Researcher: A binder here has to cover exposed hydrophobic side chains while accommodating the acidic and basic residues around them. The target is an RNA 2',3'-cyclic phosphodiesterase from Methanosarcinales.

Target sequence: MRIFIAVDLPDQVRERIAEIAANFDRSGVKLVKPELVHVTMKFLGEVEERVLKEICTALSGVASQPFKAQIGGVGAFPKPSYIRVIWLGASGSFDLLHSEVDRILGSFGFAPDDDFVAHATIARVKRVSRETRIELGVEVSKLAETMLGEFTVDSLSVKSSTLTPEGPIYKTVCEIPLKGTERYDR

Starting minibinder, 94 residues: GSEEAKNLLKKLKPFIFDGDSEEAKEEIIDSLKGYGVEIDFEYVEHLSFSVISLLRKGKEEKVLKSLDLEELVKIFYFFFADDYDDDYDDYEDQ

A model of the two together, with the target as the first chain:
Amino acid sequence: MRIFIAVDLPDQVRERIAEIAANFDRSGVKLVKPELVHVTMKFLGEVEERVLKEICTALSGVASQPFKAQIGGVGAFPKPSYIRVIWLGASGSFDLLHSEVDRILGSFGFAPDDDFVAHATIARVKRVSRETRIELGVEVSKLAETMLGEFTVDSLSVKSSTLTPEGPIYKTVCEIPLKGTERYDR
Amino acid sequence: GSEEAKNLLKKLKPFIFDGDSEEAKEEIIDSLKGYGVEIDFEYVEHLSFSVISLLRKGKEEKVLKSLDLEELVKIFYFFFADDYDDDYDDYEDQ
Repeated sequence: MRIFIAVDLPDQVRERIAEIAANFDRSGVKLVKPELVHVTMKFLGEVEERVLKEICTALSGVASQPFKAQIGGVGAFPKPSYIRVIWLGASGSFDLLHSEVDRILGSFGFAPDDDFVAHATIARVKRVSRETRIELGVEVSKLAETMLGEFTVDSLSVKSSTLTPEGPIYKTVCEIPLKGTERYDR
Repeated sequence: GSEEAKNLLKKLKPFIFDGDSEEAKEEIIDSLKGYGVEIDFEYVEHLSFSVISLLRKGKEEKVLKSLDLEELVKIFYFFFADDYDDDYDDYEDQ
């Protein structure tokens, strides 16, 4: 099974994503369905089903507490003059959460990511004209400072992905709540 | 990393740093000829963010230690190959 670890986005943020993504609706641009937009923590690739149960159990040991995050800032990848991916910035304690996921999954033989970059992909650019690619760059620049909202990250999702002609289908294998250490002064 | 992986990465750098992008693109496309490539776009996309970030920090040797030739070829197909016109629809027809 094709497996990745992700943070899901709340409906309020997903509604804003749909509004922002409409600016990039062009022939040759594949918009990511708002319900599929997420922040990837780690890709595992092909994973045997018996190992998935062990992974879900191990990830329950994540010590990270829930944290406030912000989604916003529209960017282009690999560069503004040649866009293949349009993405949103993700800020908050994602680096710390990612480091714990890396550490836990290291015991399963998954190599750590050397330079994690938290983001959420909202569109993929297929074949477009040079004029369309320039227009997409202008839209990215106009929206570079746009913030879509704050939310609390309070869980991790282990997801399977199946590719279809209509795009990927994700299924949640397990969901791990972020519990952290209880605070003395609650 | 192999000598081929070193050569591919050397071609990617001018594109990333806004050098001779069109010439670098053509060299990359020529280097991809003869490879049959199935691309997991979500995985390759995720991997590409890390690679580009490392290259912008001047850490090419870390990229070469982290990736094999096949992974680099997939990143280049994701960005540059003409048969990238084969989108999600083509995955199921092949």

Modeller: All structures and binding effects here are computed from models, not measured. Each variant is compared with the baseline, the best design so far. Residues are the binder's unless assigned to the target.

Researcher: Predict the consequence of p.Phe15Asp/p.Lys25Val/p.Asp89Tyr for target engagement.

Modeller: Probably weaker engagement, with no reliable pose. Phe15 in helix 1 rests on target Pro78, Lys79 and Tyr82, while the other two barely reach the target. Losing that ring is a plausible cause, though untested alone.

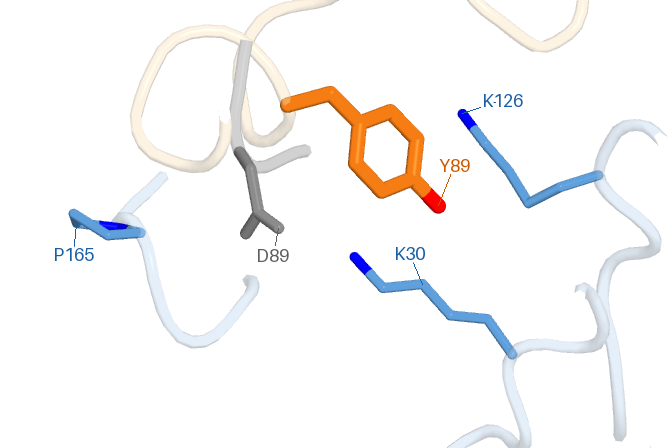
Close-up of p.Asp89Tyr, with the old side chain gray, the new one orange, and target Lys30, Lys126 and Pro165 blue. The close-ups each come from a single predicted structure, whose polar contacts are dashed; the text counts only contacts that most of the models share.

Researcher: Is p.Phe15Tyr/p.Ile16Val/p.Phe79Lys predicted to bind more strongly?

Modeller: No, far more weakly, and its placement is uncertain. Phe79 in helix 5 lies against target Phe77, Pro78 and Arg84, where lysine's charge may be unwelcome. Phe15 also changes, however; Ile16 has no steady contact.

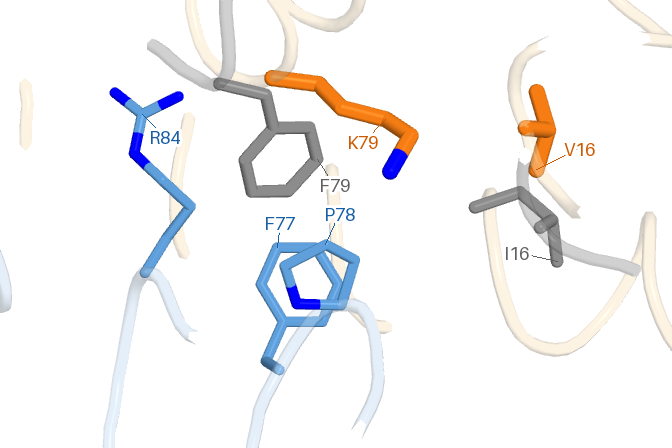
Close-up of p.Phe79Lys/p.Ile16Val with target Phe77, Pro78 and Arg84.

Researcher: Is this binder improved by p.His46Arg/p.Phe78Trp/p.Tyr84Arg?

Modeller: It appears not; predicted binding worsens and no dependable pose emerges. His46 in helix 3 meets target Thr40 and Phe43, and Phe78 meets target Val85. Larger replacements may not fit. Tyr84 has no regular partner.

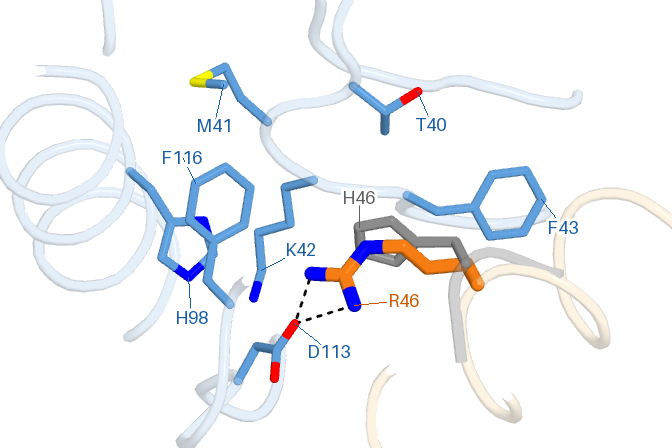
Close-up of p.His46Arg with target Thr40, Phe43 and Asp113.

Researcher: Tell me if p.Glu42Gln/p.Ser50Ala/p.Asp87Ala compromises binding.

Modeller: Yes, predicted binding suffers, leaving the pose unresolved. Glu42 in helix 3 forms a salt bridge with target Arg2, which neutral glutamine cannot. That is the likeliest cause, since Ser50 and Asp87 make little or no contact.

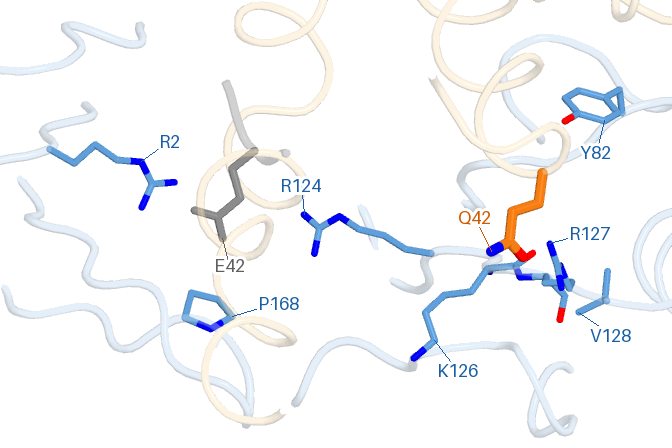
Close-up of p.Glu42Gln, laid onto the earlier pose, with target Arg2, Arg124 and Pro168.

Researcher: What does p.Lys25Asn do to engagement?

Modeller: Probably nothing. Either side chain only brushes target Tyr82 from helix 2, so the baseline stands.

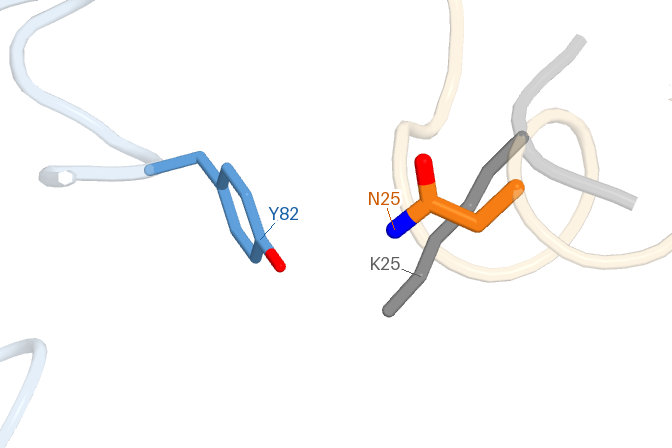
Close-up of p.Lys25Asn with target Tyr82.

Researcher: Is the p.Phe79Ile variant predicted to bind more strongly?

Modeller: Yes, far more strongly, and it becomes the baseline. Isoleucine keeps the packing on target Phe77 and Pro78 and the backbone hydrogen bond to target Tyr82, but leaves target Arg84. A compact, branched hydrophobe may fit better, although the contacts don't explain the gain.

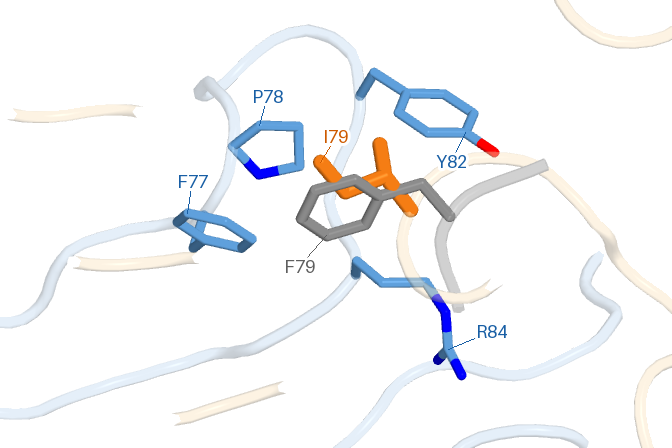
Close-up of p.Phe79Ile with target Phe77, Pro78, Tyr82 and Arg84.

Researcher: Does p.Phe78Tyr/p.Ile79Gln/p.Asp83Gln improve the binder?

Modeller: Apparently not; predicted binding worsens. Tyr78 keeps its backbone bond but loses the packing on target Phe77, Arg84 and Val85. Gln79 retains isoleucine's contacts, and position 83 stays marginal. Added polarity may suit this hydrophobic patch poorly.

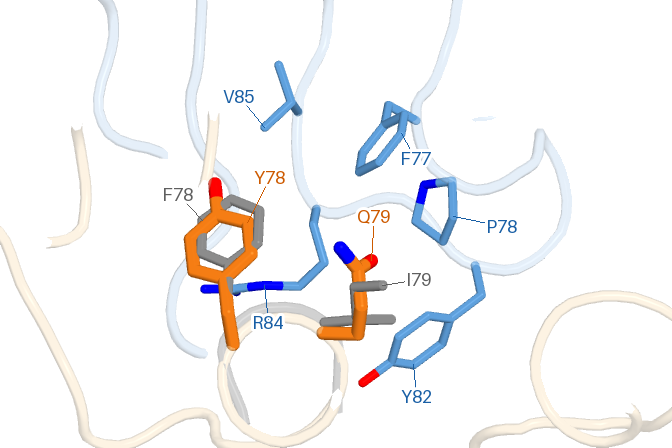
Close-up of p.Ile79Gln/p.Phe78Tyr with target Phe77, Pro78, Arg84 and Val85.

Researcher: Tell me if p.Ile52Val compromises binding.

Modeller: No, predicted binding is intact. Valine, one carbon smaller, still reaches target Phe77 from helix 3. With no gain, Ile52 stays.

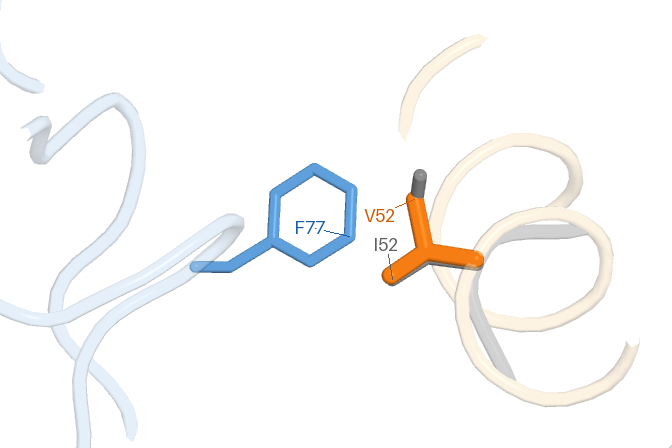
Close-up of p.Ile52Val with target Phe77.

Researcher: Predict the consequence of p.Phe49Ala/p.Phe78Tyr/p.Asp83Gln.

Modeller: Probably much weaker engagement, without a credible pose. Phe49 in helix 3 nestles among target Phe77, Val85, Trp87, Val117 and His119, a space alanine cannot fill. The other two substitutions were already in a weaker variant, so the blame may be shared.

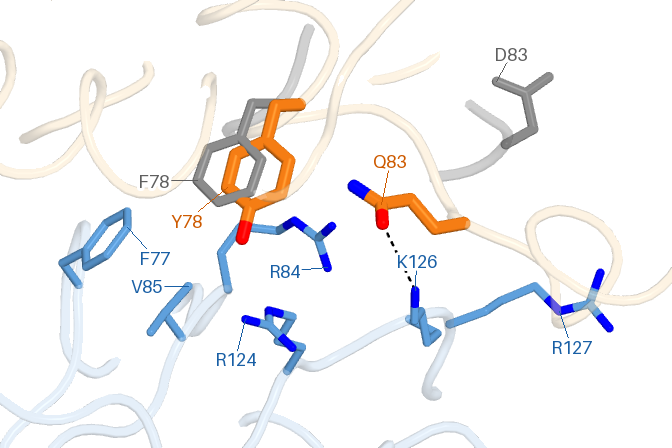
Close-up of p.Phe78Tyr/p.Asp83Gln with target Phe77, Arg84, Val85 and Arg127.

Researcher: Is p.Leu54Phe expected to bind more strongly?

Modeller: No, it is expected to bind far more weakly. Both side chains touch target Asp115 from helix 3, but Ser66 loses its hydrogen bond to target Asp114, and Phe49 loses target Val117. I infer that the ring crowds this acidic loop.

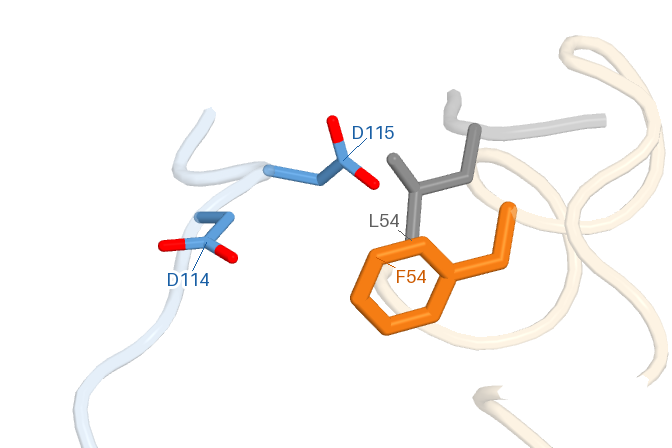
Close-up of p.Leu54Phe with target Asp114 and Asp115.

Researcher: Is the binder improved by p.Tyr88Arg/p.Asp89Phe/p.Tyr91Phe?

Modeller: It appears not; the prediction hardly changes, and the baseline stays. Tyr88's packing around target Pro168 and Asp89's salt bridge to target Lys126 disappear, and none of the replacements makes steady contact. This end of the tail seems to contribute little.

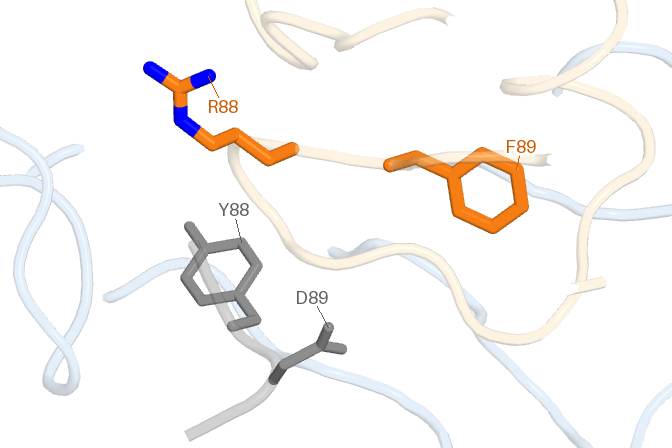
Close-up of p.Tyr88Arg/p.Asp89Phe, with the old binder laid onto the new pose and no target residue near enough to draw.

Researcher: Tell me if p.Leu54Ser/p.Ala81Val/p.Asp82Glu compromises binding.

Modeller: It doesn't; predicted binding strengthens, and all three enter the baseline. Ser54 adds a hydrogen bond to target Asp115, which leucine could only lean on, and Lys59 gains a salt bridge there. In the tail, the longer Glu82 pairs with target Arg133, while position 81 remains uninvolved. Either polar change could be responsible.

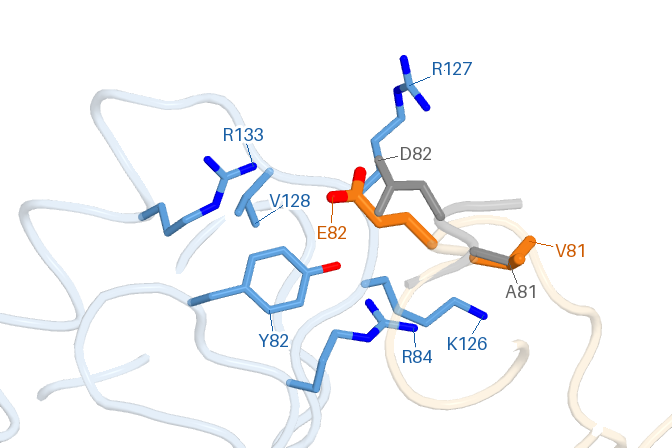
Close-up of p.Asp82Glu/p.Ala81Val with target Lys126, Arg127 and Arg133.

Researcher: How would p.Glu45Arg/p.Phe49Ile/p.Asp86Leu affect engagement?

Modeller: It is probably much weaker, with no settled pose. Glu45 in helix 3 hydrogen-bonds to target Thr121 and pairs with target Arg124, which should repel an arginine. Phe49 also loses its ring, while Asp86 is peripheral. The effects can't be separated.

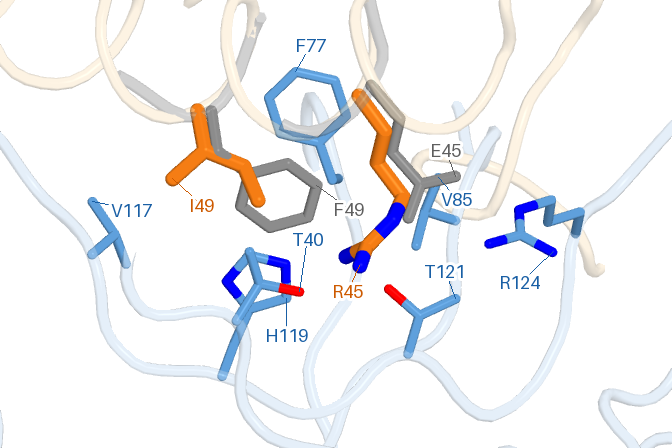
Close-up of p.Phe49Ile/p.Glu45Arg, laid onto the earlier pose, with target Phe77, Val85, Thr121 and Arg124.

Researcher: Is the p.Arg56Phe variant predicted to bind more strongly?

Modeller: No, more weakly. Arg56 in helix 3 donates a hydrogen bond to the backbone of target Pro78. Phenylalanine cannot, and only grazes that residue, which probably explains the loss.

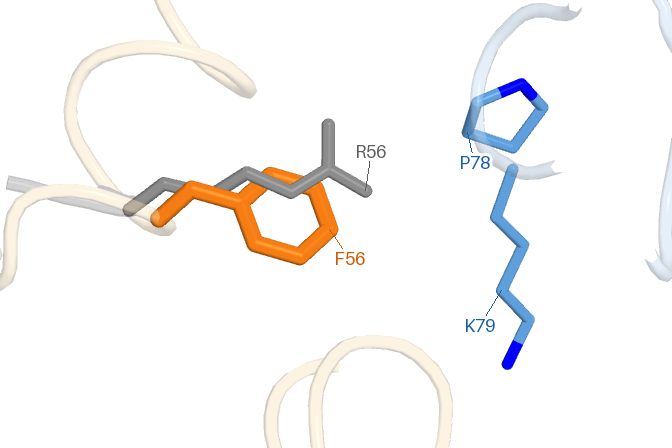
Close-up of p.Arg56Phe with target Pro78 and Lys79.

Researcher: Is this binder improved by p.Phe15Trp/p.Ile79Glu/p.Val81Ala?

Modeller: It appears not; predicted binding worsens sharply and the pose is undetermined. Glutamate would put a charge where Ile79 covers target Phe77 and Pro78, and tryptophan may be too large beside target Tyr82. Val81 has no steady contact to lose.

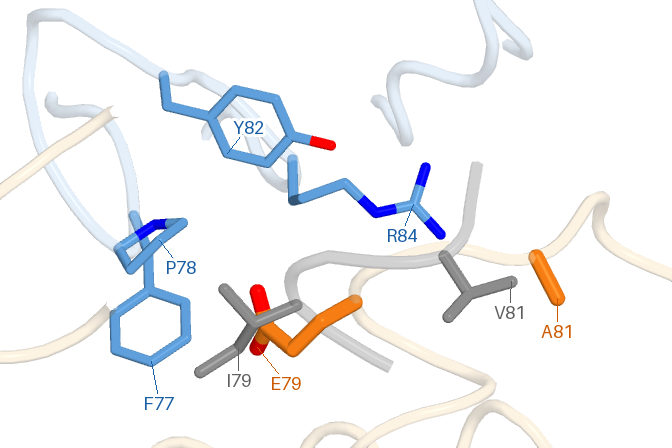
Close-up of p.Ile79Glu/p.Val81Ala with target Phe77, Pro78, Tyr82 and Arg84.

Researcher: Tell me if p.Phe78Met/p.Ile79Val/p.Asp86Gly compromises binding.

Modeller: Yes, severely, by prediction. Met78 touches target Phe77 instead of Val85, Val79 no longer reaches target Phe77 or Pro78, and Gly86 sheds only faint contacts. Both helix 5 backbone bonds survive, which points to lost side-chain packing.

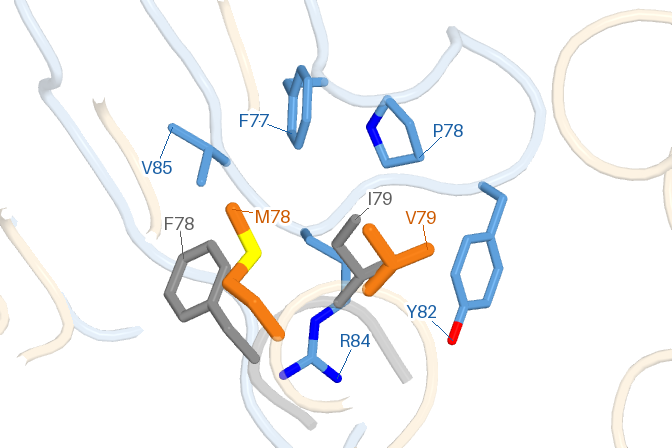
Close-up of p.Ile79Val/p.Phe78Met with target Phe77, Pro78 and Val85.

Researcher: Predict the consequence of p.Ser21Val/p.Phe41Glu/p.His46Tyr for engagement.

Modeller: Probably stronger engagement, and all three are carried forward. Val21 in helix 2 gains contact with target Tyr82. Glu41 in helix 3 trades packing on target Arg124 and Leu163 for salt bridges to target Arg84 and Lys126. Tyr46 keeps target Thr40 and Phe43, adding hydrogen bonds to target Asp113 and the target's Met41 backbone. Each could help, but none is isolated.

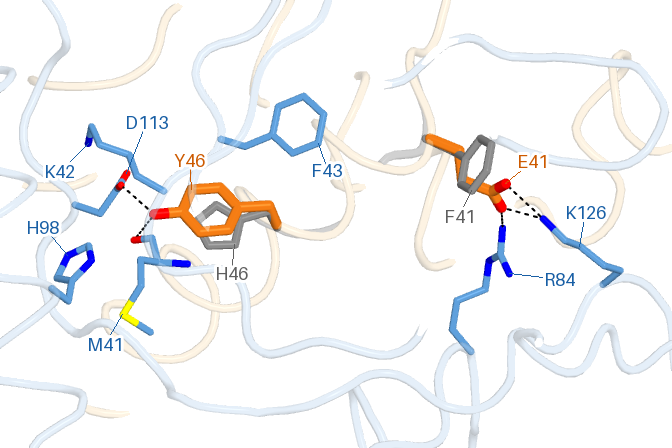
Close-up of p.His46Tyr/p.Phe41Glu with target Met41, Phe43, Arg84, Asp113 and Lys126.

Researcher: Is p.Ala24Ile/p.Tyr43Lys/p.Ser50Asn predicted to bind more strongly?

Modeller: No, more weakly. Position 24 stays out of contact, and Asn50, like serine, only skims the target's acidic loop. Lys43 still touches target Phe43 but lacks tyrosine's ring, and Glu41 loses its bridge to target Arg84. Either might matter.

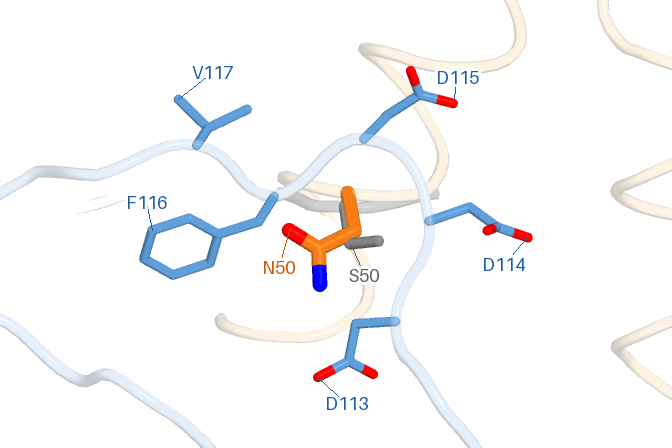
Close-up of p.Ser50Asn with target Asp113, Asp114 and Asp115.

Researcher: Which design is best overall?

Modeller: The one carrying p.Ser21Val/p.Phe41Glu/p.His46Tyr/p.Leu54Ser/p.Phe79Ile/p.Ala81Val/p.Asp82Glu. It is predicted to bind far better than the start, with a confidently modelled interface.

Its sequence: GSEEAKNLLKKLKPFIFDGDVEEAKEEIIDSLKGYGVEIDEEYVEYLSFSVISSLRKGKEEKVLKSLDLEELVKIFYFIFVEDYDDDYDDYEDQ

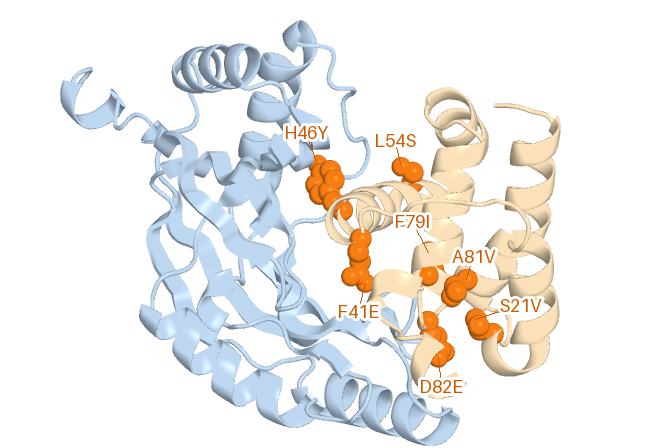
The whole final complex, target pale blue and binder pale orange, with side chains that differ from the start as orange spheres.

Researcher: What does this target want from a binder?

Modeller: The predictions favor a closely fitted hydrophobic center on helices 3 and 5: Phe49, Phe78 and Ile79, with isoleucine or valine at 52, covering target Phe77, Pro78, Val85 and Trp87. Around it, they favor acids at 41, 42, 45 and 82 facing the target's basic residues, aromatics at 43 and 46, Phe15 by target Lys79, small polar Ser54 at target Asp115, and Arg56 bonding to the target backbone.

They argue against charge or polarity at 78 and 79, shrinking 49 or 79 further, removing the acids at 42 or 45, and phenylalanine at 54 or 56. Only Ile79, the tolerance at 52 and those two phenylalanine penalties come from single substitutions; the rest is inferred from contacts and combined changes.